Researcher: H54 is what draws me to this site. It is the one histidine in the region, on a target helix between F53 and Y57, and acidic residues such as E41 and E45 lie along the same surface. The target is the antibiotic-recognition domain of TipAS, a bacterial protein that binds thiopeptide antibiotics. The binder is a nanobody, numbered straight along its chain, with three variable loops, CDR1 to CDR3.
Target sequence: MKPILSRPQLNYTKAKTKFEDRAKVLEKKIEETQKLQEITEEVMEGLVLETGFHDAYVALTQAENELIEWSRVTMKHEKEYKDNKEAIDNFYSNVNASPELRAQLINLAMKVR
Starting binder: QVQLVESGGGLVQAGGSLRLACIASGRIPSTFARAWFRQAPGKEREFVAAISGTGGSTYYGESVKGRFTISRDNAKNTVYLQMNRLKPEDTAVYFCAAGIGYRSDPSGIRNYYFWGQGTQVTVSS

This is the structural model for those sequences.
Amino acid sequence: MKPILSRPQLNYTKAKTKFEDRAKVLEKKIEETQKLQEITEEVMEGLVLETGFHDAYVALTQAENELIEWSRVTMKHEKEYKDNKEAIDNFYSNVNASPELRAQLINLAMKVR
Amino acid sequence: QVQLVESGGGLVQAGGSLRLACIASGRIPSTFARAWFRQAPGKEREFVAAISGTGGSTYYGESVKGRFTISRDNAKNTVYLQMNRLKPEDTAVYFCAAGIGYRSDPSGIRNYYFWGQGTQVTVSS
Repeated sequence: MKPILSRPQLNYTKAKTKFEDRAKVLEKKIEETQKLQEITEEVMEGLVLETGFHDAYVALTQAENELIEWSRVTMKHEKEYKDNKEAIDNFYSNVNASPELRAQLINLAMKVR
Repeated sequence: QVQLVESGGGLVQAGGSLRLACIASGRIPSTFARAWFRQAPGKEREFVAAISGTGGSTYYGESVKGRFTISRDNAKNTVYLQMNRLKPEDTAVYFCAAGIGYRSDPSGIRNYYFWGQGTQVTVSS
């Protein structure tokens, strides 16, 4: 089996990797900063921004949204989608209703050929 | 790798009380603010309460002010939501979150970087 990824699947994978890297950078920067000063909420906001953690989070969220929509559009041309349109549309309309549902949709979208 | 785990949800009669807990583990900075959001069926996620990373500042959504209390126990890396005088309109899935949200807008959902899976609270009349 060849792991061939679509553009949205590849973009999600890259954004997830970048986010995980920025999370590690932030954690290290917090540890270093704590040695020199109290971590106030203002200091923490600065670290989140200057390490690129916030930007990586926004980018990952955007890549997730695009992946979910791509998977929905890909399904839309299938007979099964047409036969179950209302139920499927209701399912996708609740993607932000639950972090668990969002994670499930991302996992499913990464399996789409 | 689960970072936040909620507990304490359940079924309760109107006028009753529940206490939710959210245990943080792993890679969540202890200095991040903690928050509770809730989501009723068919509605967008609603801000409930937030507490600063230092624990000194708390913020509440208007619909819960005076009835709900957020607190934290940093030794246990846990945040709590005490919910009193519950009403049927408080019925929702309650989510724990962590991030820097209170600096620019404590209700700003995009400033919370880590989320739990949610715990159901159902208030019967």

Modeller: One caution first. Every structure here, and every verdict on binding, comes from computation; nobody has measured any of it.

Researcher: Start in CDR1. Would you be able to tell me whether T31->H damages the interface between this binder and the target?

Modeller: No, binding likely holds at about the same level, so the starting design stays the current lead. Neither version has a modelled placement firm enough to read contacts from. Histidine is larger than threonine and aromatic, but the contacts can't say why the swap is neutral.

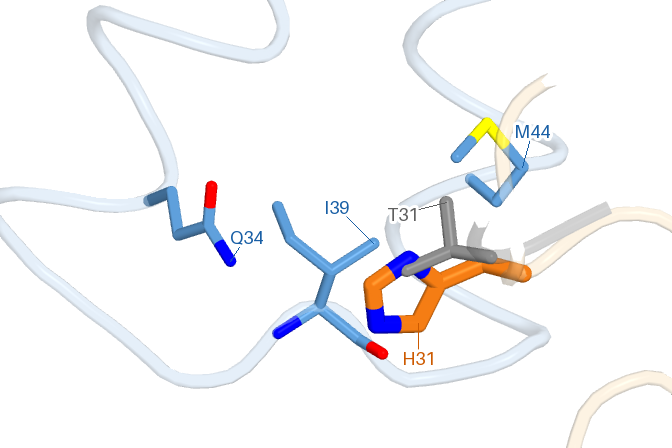
T31->H in close-up, with the old side chain in gray, the new one in orange and target residues Q34, I39 and M44 in blue. These views use one predicted model apiece and draw its polar contacts as dashes; the discussion ignores those that don't recur across predictions.

Researcher: Next is CDR2. What does G53->N do to the strength of the complex?

Modeller: It is predicted to strengthen it, so N53 is carried forward in the new current lead. Glycine has no side chain to offer, and its placement is uncertain. In the new model, the side chain of N53 hydrogen-bonds to the backbone of target I39. A polar side chain that can reach the target's backbone is the likely gain.

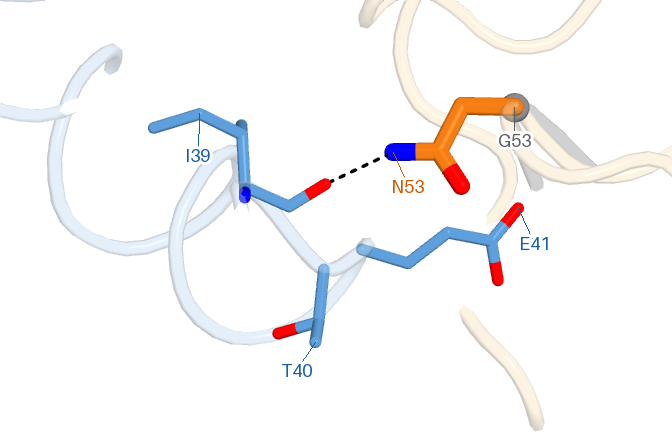
G53->N in close-up, with target residues I39, T40 and E41.

Researcher: Now CDR3. Would you keep the R103->S variant or drop it?

Modeller: Drop it; predicted binding suffers badly, and the current lead keeps R103. That arginine forms a salt bridge with target E42. With serine, the model no longer settles on a reliable placement. Serine is short and uncharged, so it probably can't replace the attraction between arginine and an acidic partner.

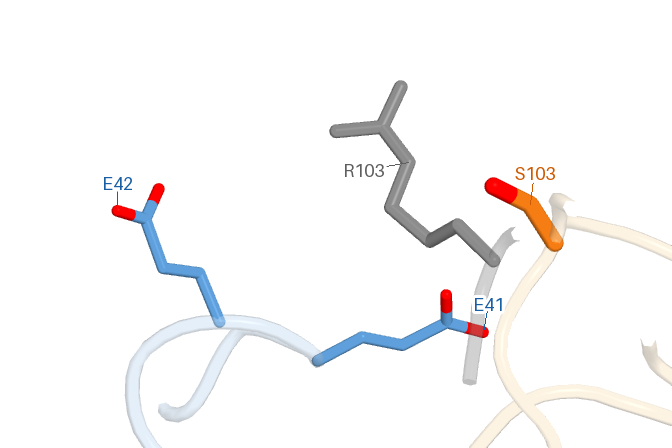
R103->S in close-up, with target residues E41 and E42.

Researcher: Back to position 31. Would you be able to tell me whether T31->Y damages the interface?

Modeller: Yes, binding likely suffers, though not drastically, and T31 stays. In the current lead, T31 rests against target I39 and M44. The tyrosine version has no dependable placement, so its own contacts are unknown. Tyrosine is bulkier than threonine or the histidine tried earlier, and that extra size may be hard to fit.

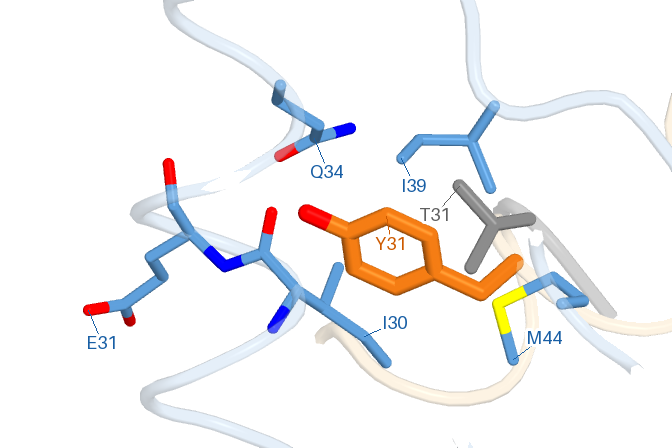
T31->Y laid onto the earlier design's pose, with target residues I30, E31, Q34, I39 and M44.

Researcher: This step makes four replacements together: N53->Y in CDR2, and I100->R, Y102->A and F114->K in CDR3. What do they do to the strength of the complex?

Modeller: Together they are predicted to weaken it, and none is carried forward. In the current lead, N53 holds the I39 backbone, I100 nestles against M44, E45 and V48, Y102 lies on E45, and F114 sits on F53. None of these contacts can be read reliably in the variant. Putting charge where I100 and F114 meet greasy target residues may contribute, but the step can't divide the blame.

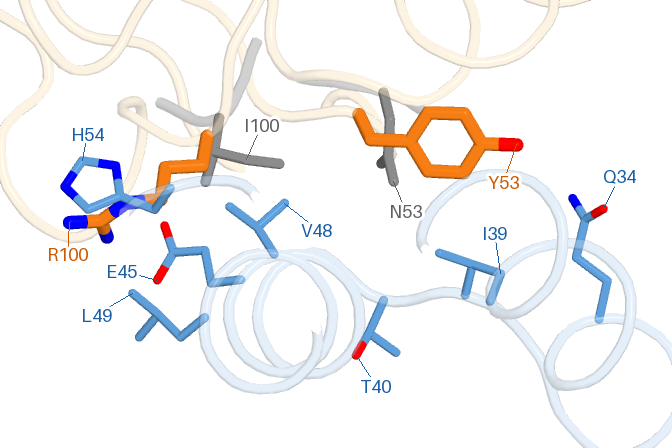
I100->R and N53->Y in close-up, with target residues Q34, I39, T40, E45, V48, L49 and H54.

Researcher: Take position 53 alone, then. Would you keep the N53->E variant or drop it?

Modeller: Drop it; the model expects a large loss, and N53 remains. The asparagine's hydrogen bond to the I39 backbone can't be confirmed once glutamate is there, because the placement is no longer trustworthy. Glutamate is negatively charged, and target E38 and E41 are close by, so repulsion is a plausible cause.

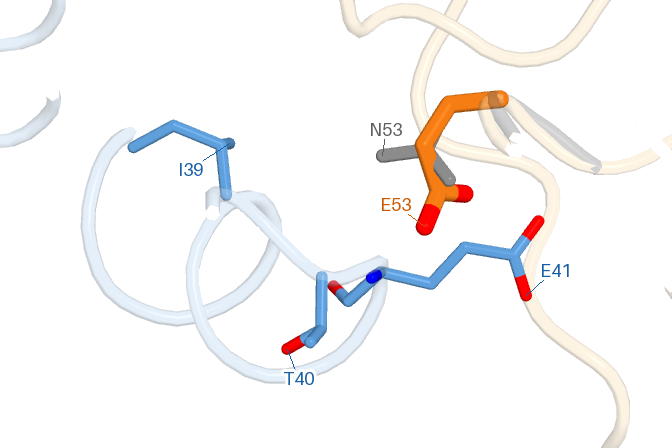
N53->E laid onto the earlier design's pose, with target residues I39, T40 and E41.

Researcher: Another group of four: F32->W in CDR1, with Y102->H, R103->K and Y113->W in CDR3. Would you be able to tell me whether it damages the interface?

Modeller: Yes, binding likely suffers a great deal, and the current lead is unchanged. There, F32 covers M44, Y102 lies on E45, and R103 pairs with E42. Y113 packs against F53 and Y57 and hydrogen-bonds to H54. The variant gives no placement to trust. Lysine keeps arginine's positive charge, so lost charge at 103 is not an obvious explanation, and the four effects can't be separated.

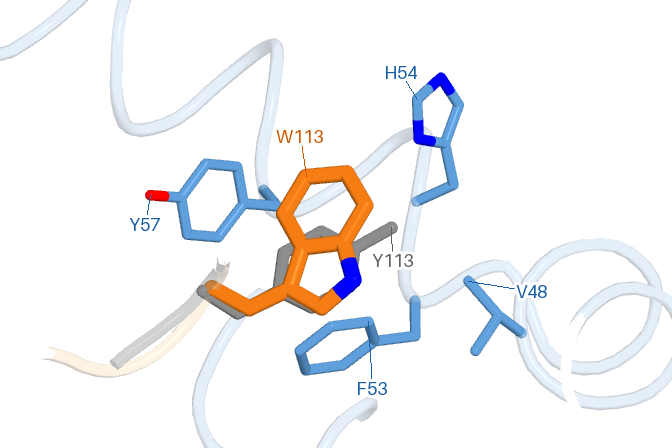
Y113->W, one of the four replacements, with target residues V48, F53, H54 and Y57.

Researcher: Position 32 by itself: what does F32->V do to the strength of the complex?

Modeller: It is predicted to weaken it severely, so F32 stays. In the current lead, this CDR1 phenylalanine packs on target M44. With valine, the model finds no convincing placement. Valine is still greasy, but it is smaller and has no ring, so it probably covers less of the methionine.

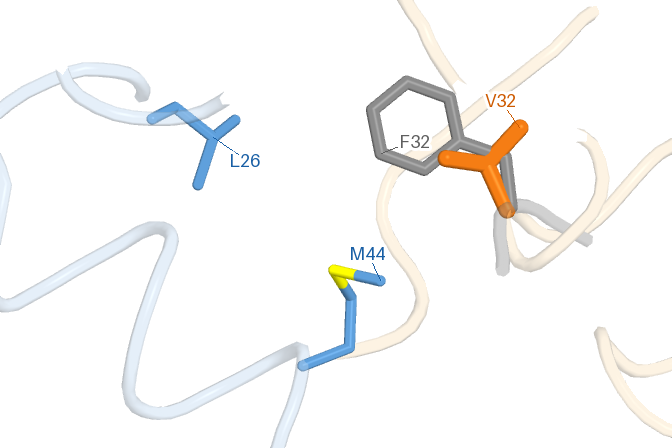
F32->V in close-up, with target residues L26 and M44.

Researcher: And position 113 by itself? Would you keep the Y113->W variant or drop it?

Modeller: Drop it; predicted binding falls sharply, and Y113 stays. This CDR3 tyrosine touches F53 and Y57 and hydrogen-bonds to H54, all on the target. Tryptophan keeps an aromatic character, yet the modelled placement becomes unreliable. It is larger and lacks tyrosine's hydroxyl group, so being aromatic is probably not enough here.

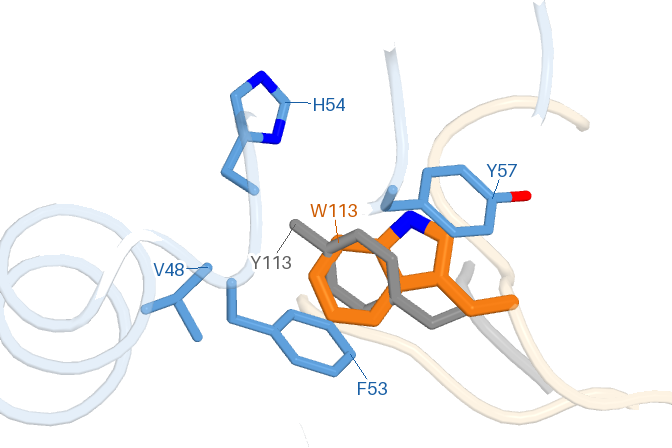
Y113->W as a single replacement, with target residues V48, F53, H54 and Y57.

Researcher: In CDR2, would you be able to tell me whether S52->Y damages the interface?

Modeller: Yes, binding likely suffers heavily, and S52 is retained. The serine makes only a glancing contact with target E41, so there is little to lose directly. The tyrosine version has no clear placement. Tyrosine adds bulk without a positive charge to offer the glutamate, which may be a poor trade, though the contacts don't explain so large a drop.

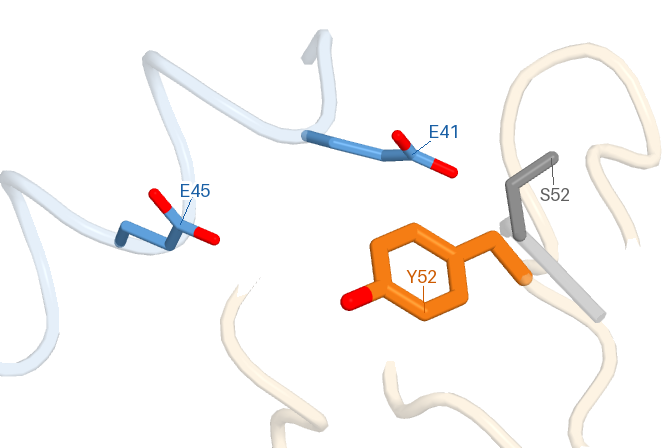
S52->Y in close-up, with target residues E41 and E45.

Researcher: Return to 113 with something smaller. What does Y113->V do to the strength of the complex?

Modeller: It is predicted to weaken it greatly, and the current lead keeps its tyrosine. Valine has neither an aromatic ring to lay against F53 and Y57 nor a polar group to hydrogen-bond with H54. The variant's placement is too uncertain to show what remains, but losing both features is a reasonable explanation.

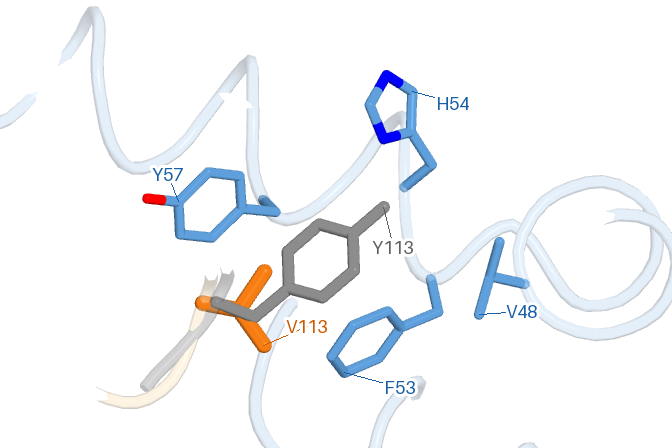
Y113->V laid onto the earlier design's pose, with target residues V48, F53, H54 and Y57.

Researcher: Also in CDR3, would you keep the G101->D variant or drop it?

Modeller: Drop it; binding is predicted to suffer, by a clear but not extreme margin. G101 stays, lightly brushing target E41 and E45. Aspartate would bring a negative charge towards two glutamates, and repulsion probably counts against it. The model offers no firm placement for the variant, so the clash of charges is inferred, not seen.

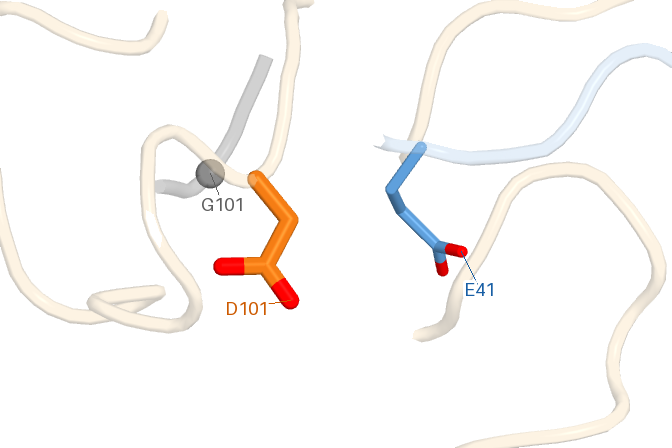
G101->D in close-up, with target residue E41.

Researcher: This step combines S52->D in CDR2 with Y112->H, Y113->W and F114->M in CDR3. Would you be able to tell me whether it damages the interface?

Modeller: Yes, binding likely suffers badly, and all four are left out. In the current lead, S52 grazes E41, the backbone of Y112 hydrogen-bonds to Y57, Y113 contacts F53, H54 and Y57, and F114 packs on F53. The variant's placement can't be relied on. Y113->W alone is already predicted to be very harmful, so it may weigh heavily here, but the shares of the other three stay unknown.

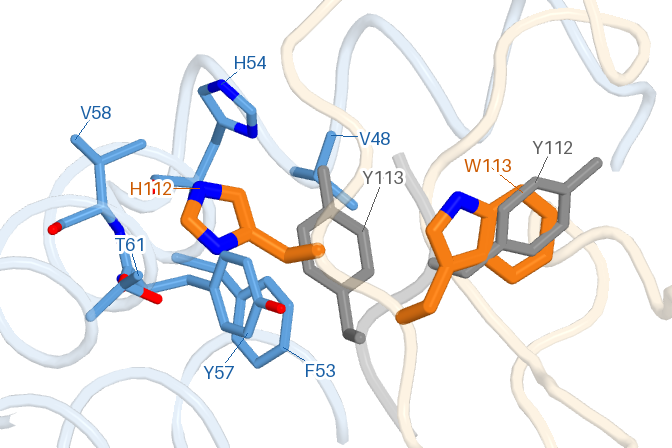
Y113->W and Y112->H laid onto the earlier design's pose, with target residues V48, F53, H54, Y57, V58 and T61.

Researcher: What does an acid at 113, Y113->D, do to the strength of the complex?

Modeller: It is predicted to weaken it by a wide margin, so Y113 is kept again. Aspartate is polar, but it is small, negatively charged and without a ring. It therefore can't supply the aromatic surface that tyrosine lays on F53 and Y57. The H54 hydrogen bond can't be confirmed either, since the placement is unreliable.

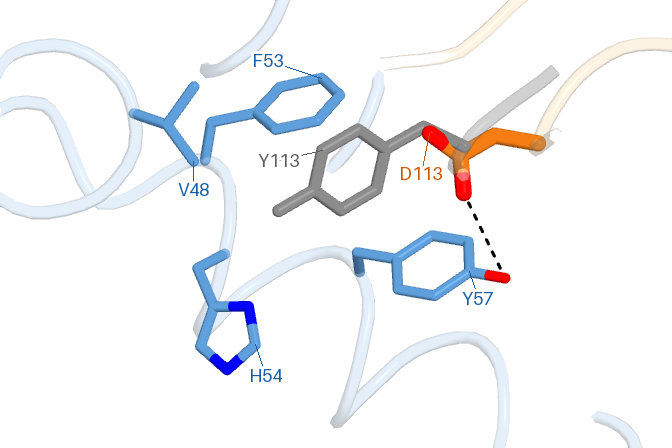
Y113->D in close-up, with target residues V48, F53, H54 and Y57.

Researcher: Next to N53 in CDR2, would you keep the T54->G variant or drop it?

Modeller: Drop it; binding is predicted to be worse, and T54 stays. Threonine only skims target E38, and glycine, with no side chain, loses even that. Two contacts elsewhere also vanish from the model: binder R27 against target E27, and binder Q117 against target E100. The contacts don't show how a change at 54 would cause those distant losses.

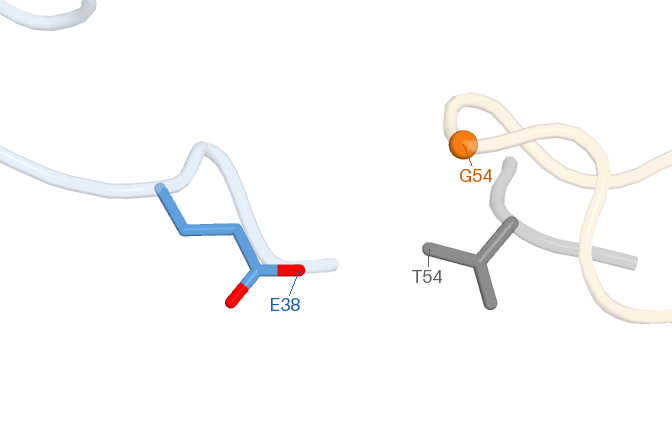
T54->G in close-up, with target residue E38.

Researcher: In CDR1, would you be able to tell me whether I28->L damages the interface?

Modeller: No, it likely benefits binding, and by a large margin; L28 enters the new current lead. I28 has no lasting contact with the target, whereas L28 packs against L26, E27 and F53. Nearby, R27 gains a salt bridge with E31, and F32 now reaches F53. T31 moves from I39 to I30, while P29 loses its contact with I30. Both side chains are greasy and equal in size, so leucine's different branching may suit this surface better.

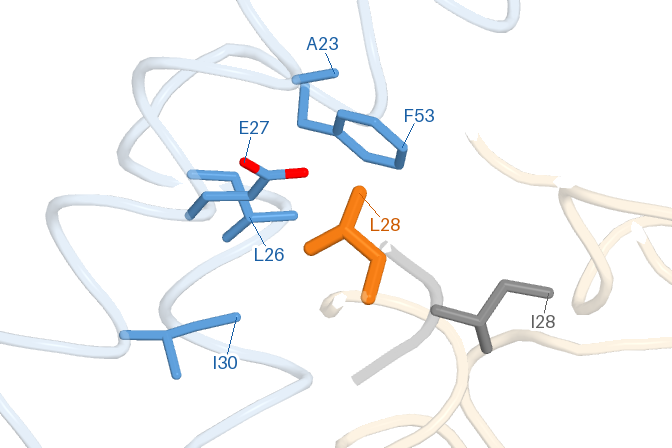
I28->L in close-up, with target residues A23, L26, E27, I30 and F53.

Researcher: Four more together: T31->H and A33->T in CDR1, S52->R in CDR2 and Y112->V in CDR3. What do they do to the strength of the complex?

Modeller: They are predicted to strengthen it, and all four join the new current lead. H31 keeps T31's contact with I30 and adds M44. T33 hydrogen-bonds to E41, which A33 only grazes. R52 forms a salt bridge with E41, where S52 merely packs. The backbone hydrogen bond from 112 to Y57 survives the change to valine.

Elsewhere, Q39 gains a hydrogen bond to the A97 backbone as R45 loses one, and T54 packs on E38 while Y102 leaves E45. Opposite charges at R52 and E41 may help, but nothing isolates any one replacement. T31->H was neutral when tried alone on the starting design.

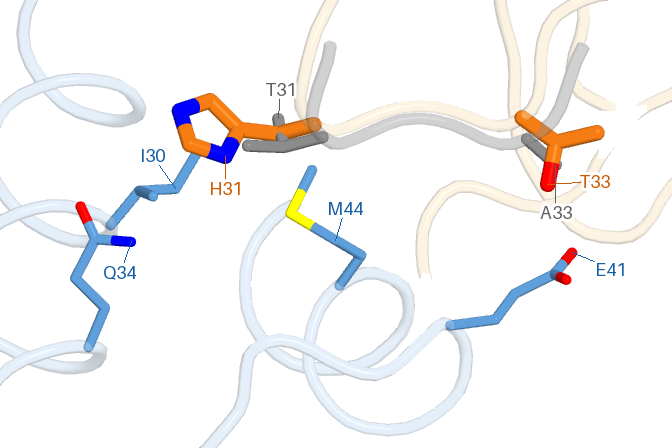
T31->H and A33->T in close-up, with target residues I30, Q34, E41 and M44.

Researcher: Then H31->Q in CDR1, R52->H in CDR2, and Y102->H and Y113->T in CDR3. Would you keep this variant or drop it?

Modeller: Drop it; predicted binding suffers severely, and the current lead stands. It has H31 on I30 and M44, R52 paired with E41, and Y113 against F53, H54 and Y57 with its hydrogen bond to H54. Y102 has no steady contact to lose. None of these positions can be placed confidently in the variant. Threonine lacks tyrosine's ring, a likely handicap at 113, but the loss belongs to the group.

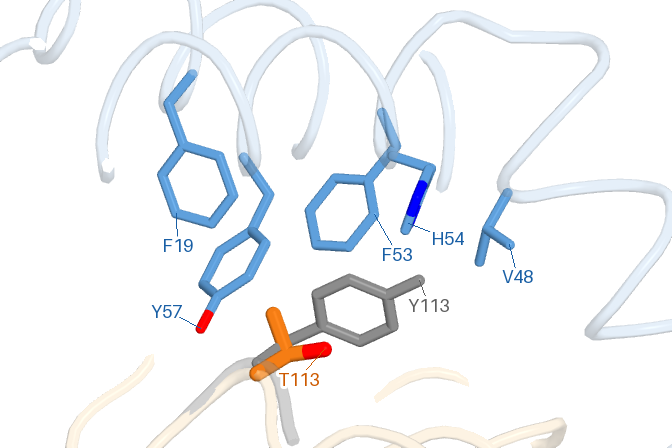
Y113->T laid onto the earlier design's pose, with target residues F19, V48, F53, H54 and Y57.

Researcher: Which design finishes best, and how does it differ from the start?

Modeller: The current lead does, with G53->N, I28->L, T31->H, A33->T, S52->R and Y112->V. It is predicted to bind far better than the start, through an interface modelled with moderate confidence.
Final binder: QVQLVESGGGLVQAGGSLRLACIASGRLPSHFTRAWFRQAPGKEREFVAAIRNTGGSTYYGESVKGRFTISRDNAKNTVYLQMNRLKPEDTAVYFCAAGIGYRSDPSGIRNVYFWGQGTQVTVSS

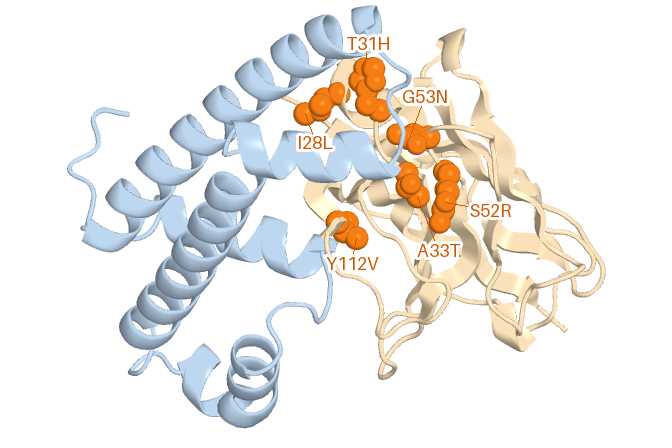
The whole final complex, with the target in pale blue, the binder in pale orange and the side chains that differ from the start as orange spheres.

Researcher: So what does this target want from a binder?

Modeller: The predictions favor greasy side chains over the patch formed by A23, L26, M44, V48 and F53. Leucine at 28 and phenylalanine at 32 have the best support, since I28->L alone helps greatly and F32->V alone hurts greatly. I100 and F114 also pack here, but they were only replaced within groups, so their individual weight is uncertain.

Position 113 calls for tyrosine. Tryptophan, valine and aspartate each bring a large predicted loss on their own, and threonine fails within a group. The favored side chain combines a ring for F53 and Y57 with a hydrogen bond to H54.

Around E38, E41 and E45, the predictions favor polar or positive side chains and warn against acids. N53 should reach the I39 backbone; glutamate there is much worse. Aspartate at 101 is also unfavorable. R52 and T33 both engage E41, but their benefit comes from a group. Tyrosine at 52 is best avoided, and so is glycine at 54. R103 mattered in an earlier lead, where it paired with E42, but the final model shows no steady contact for it, so its present role is unclear.

Position 31 accepts threonine or histidine, while tyrosine looks unfavorable. Position 112 works through its backbone, which may be why valine is acceptable. Finally, Q39 and R45 hydrogen-bond to the backbone of the target loop at N96 and A97, and R45, F95 and W115 pack on P99. Those framework residues were never varied, so keeping them is a cautious choice, not a tested rule.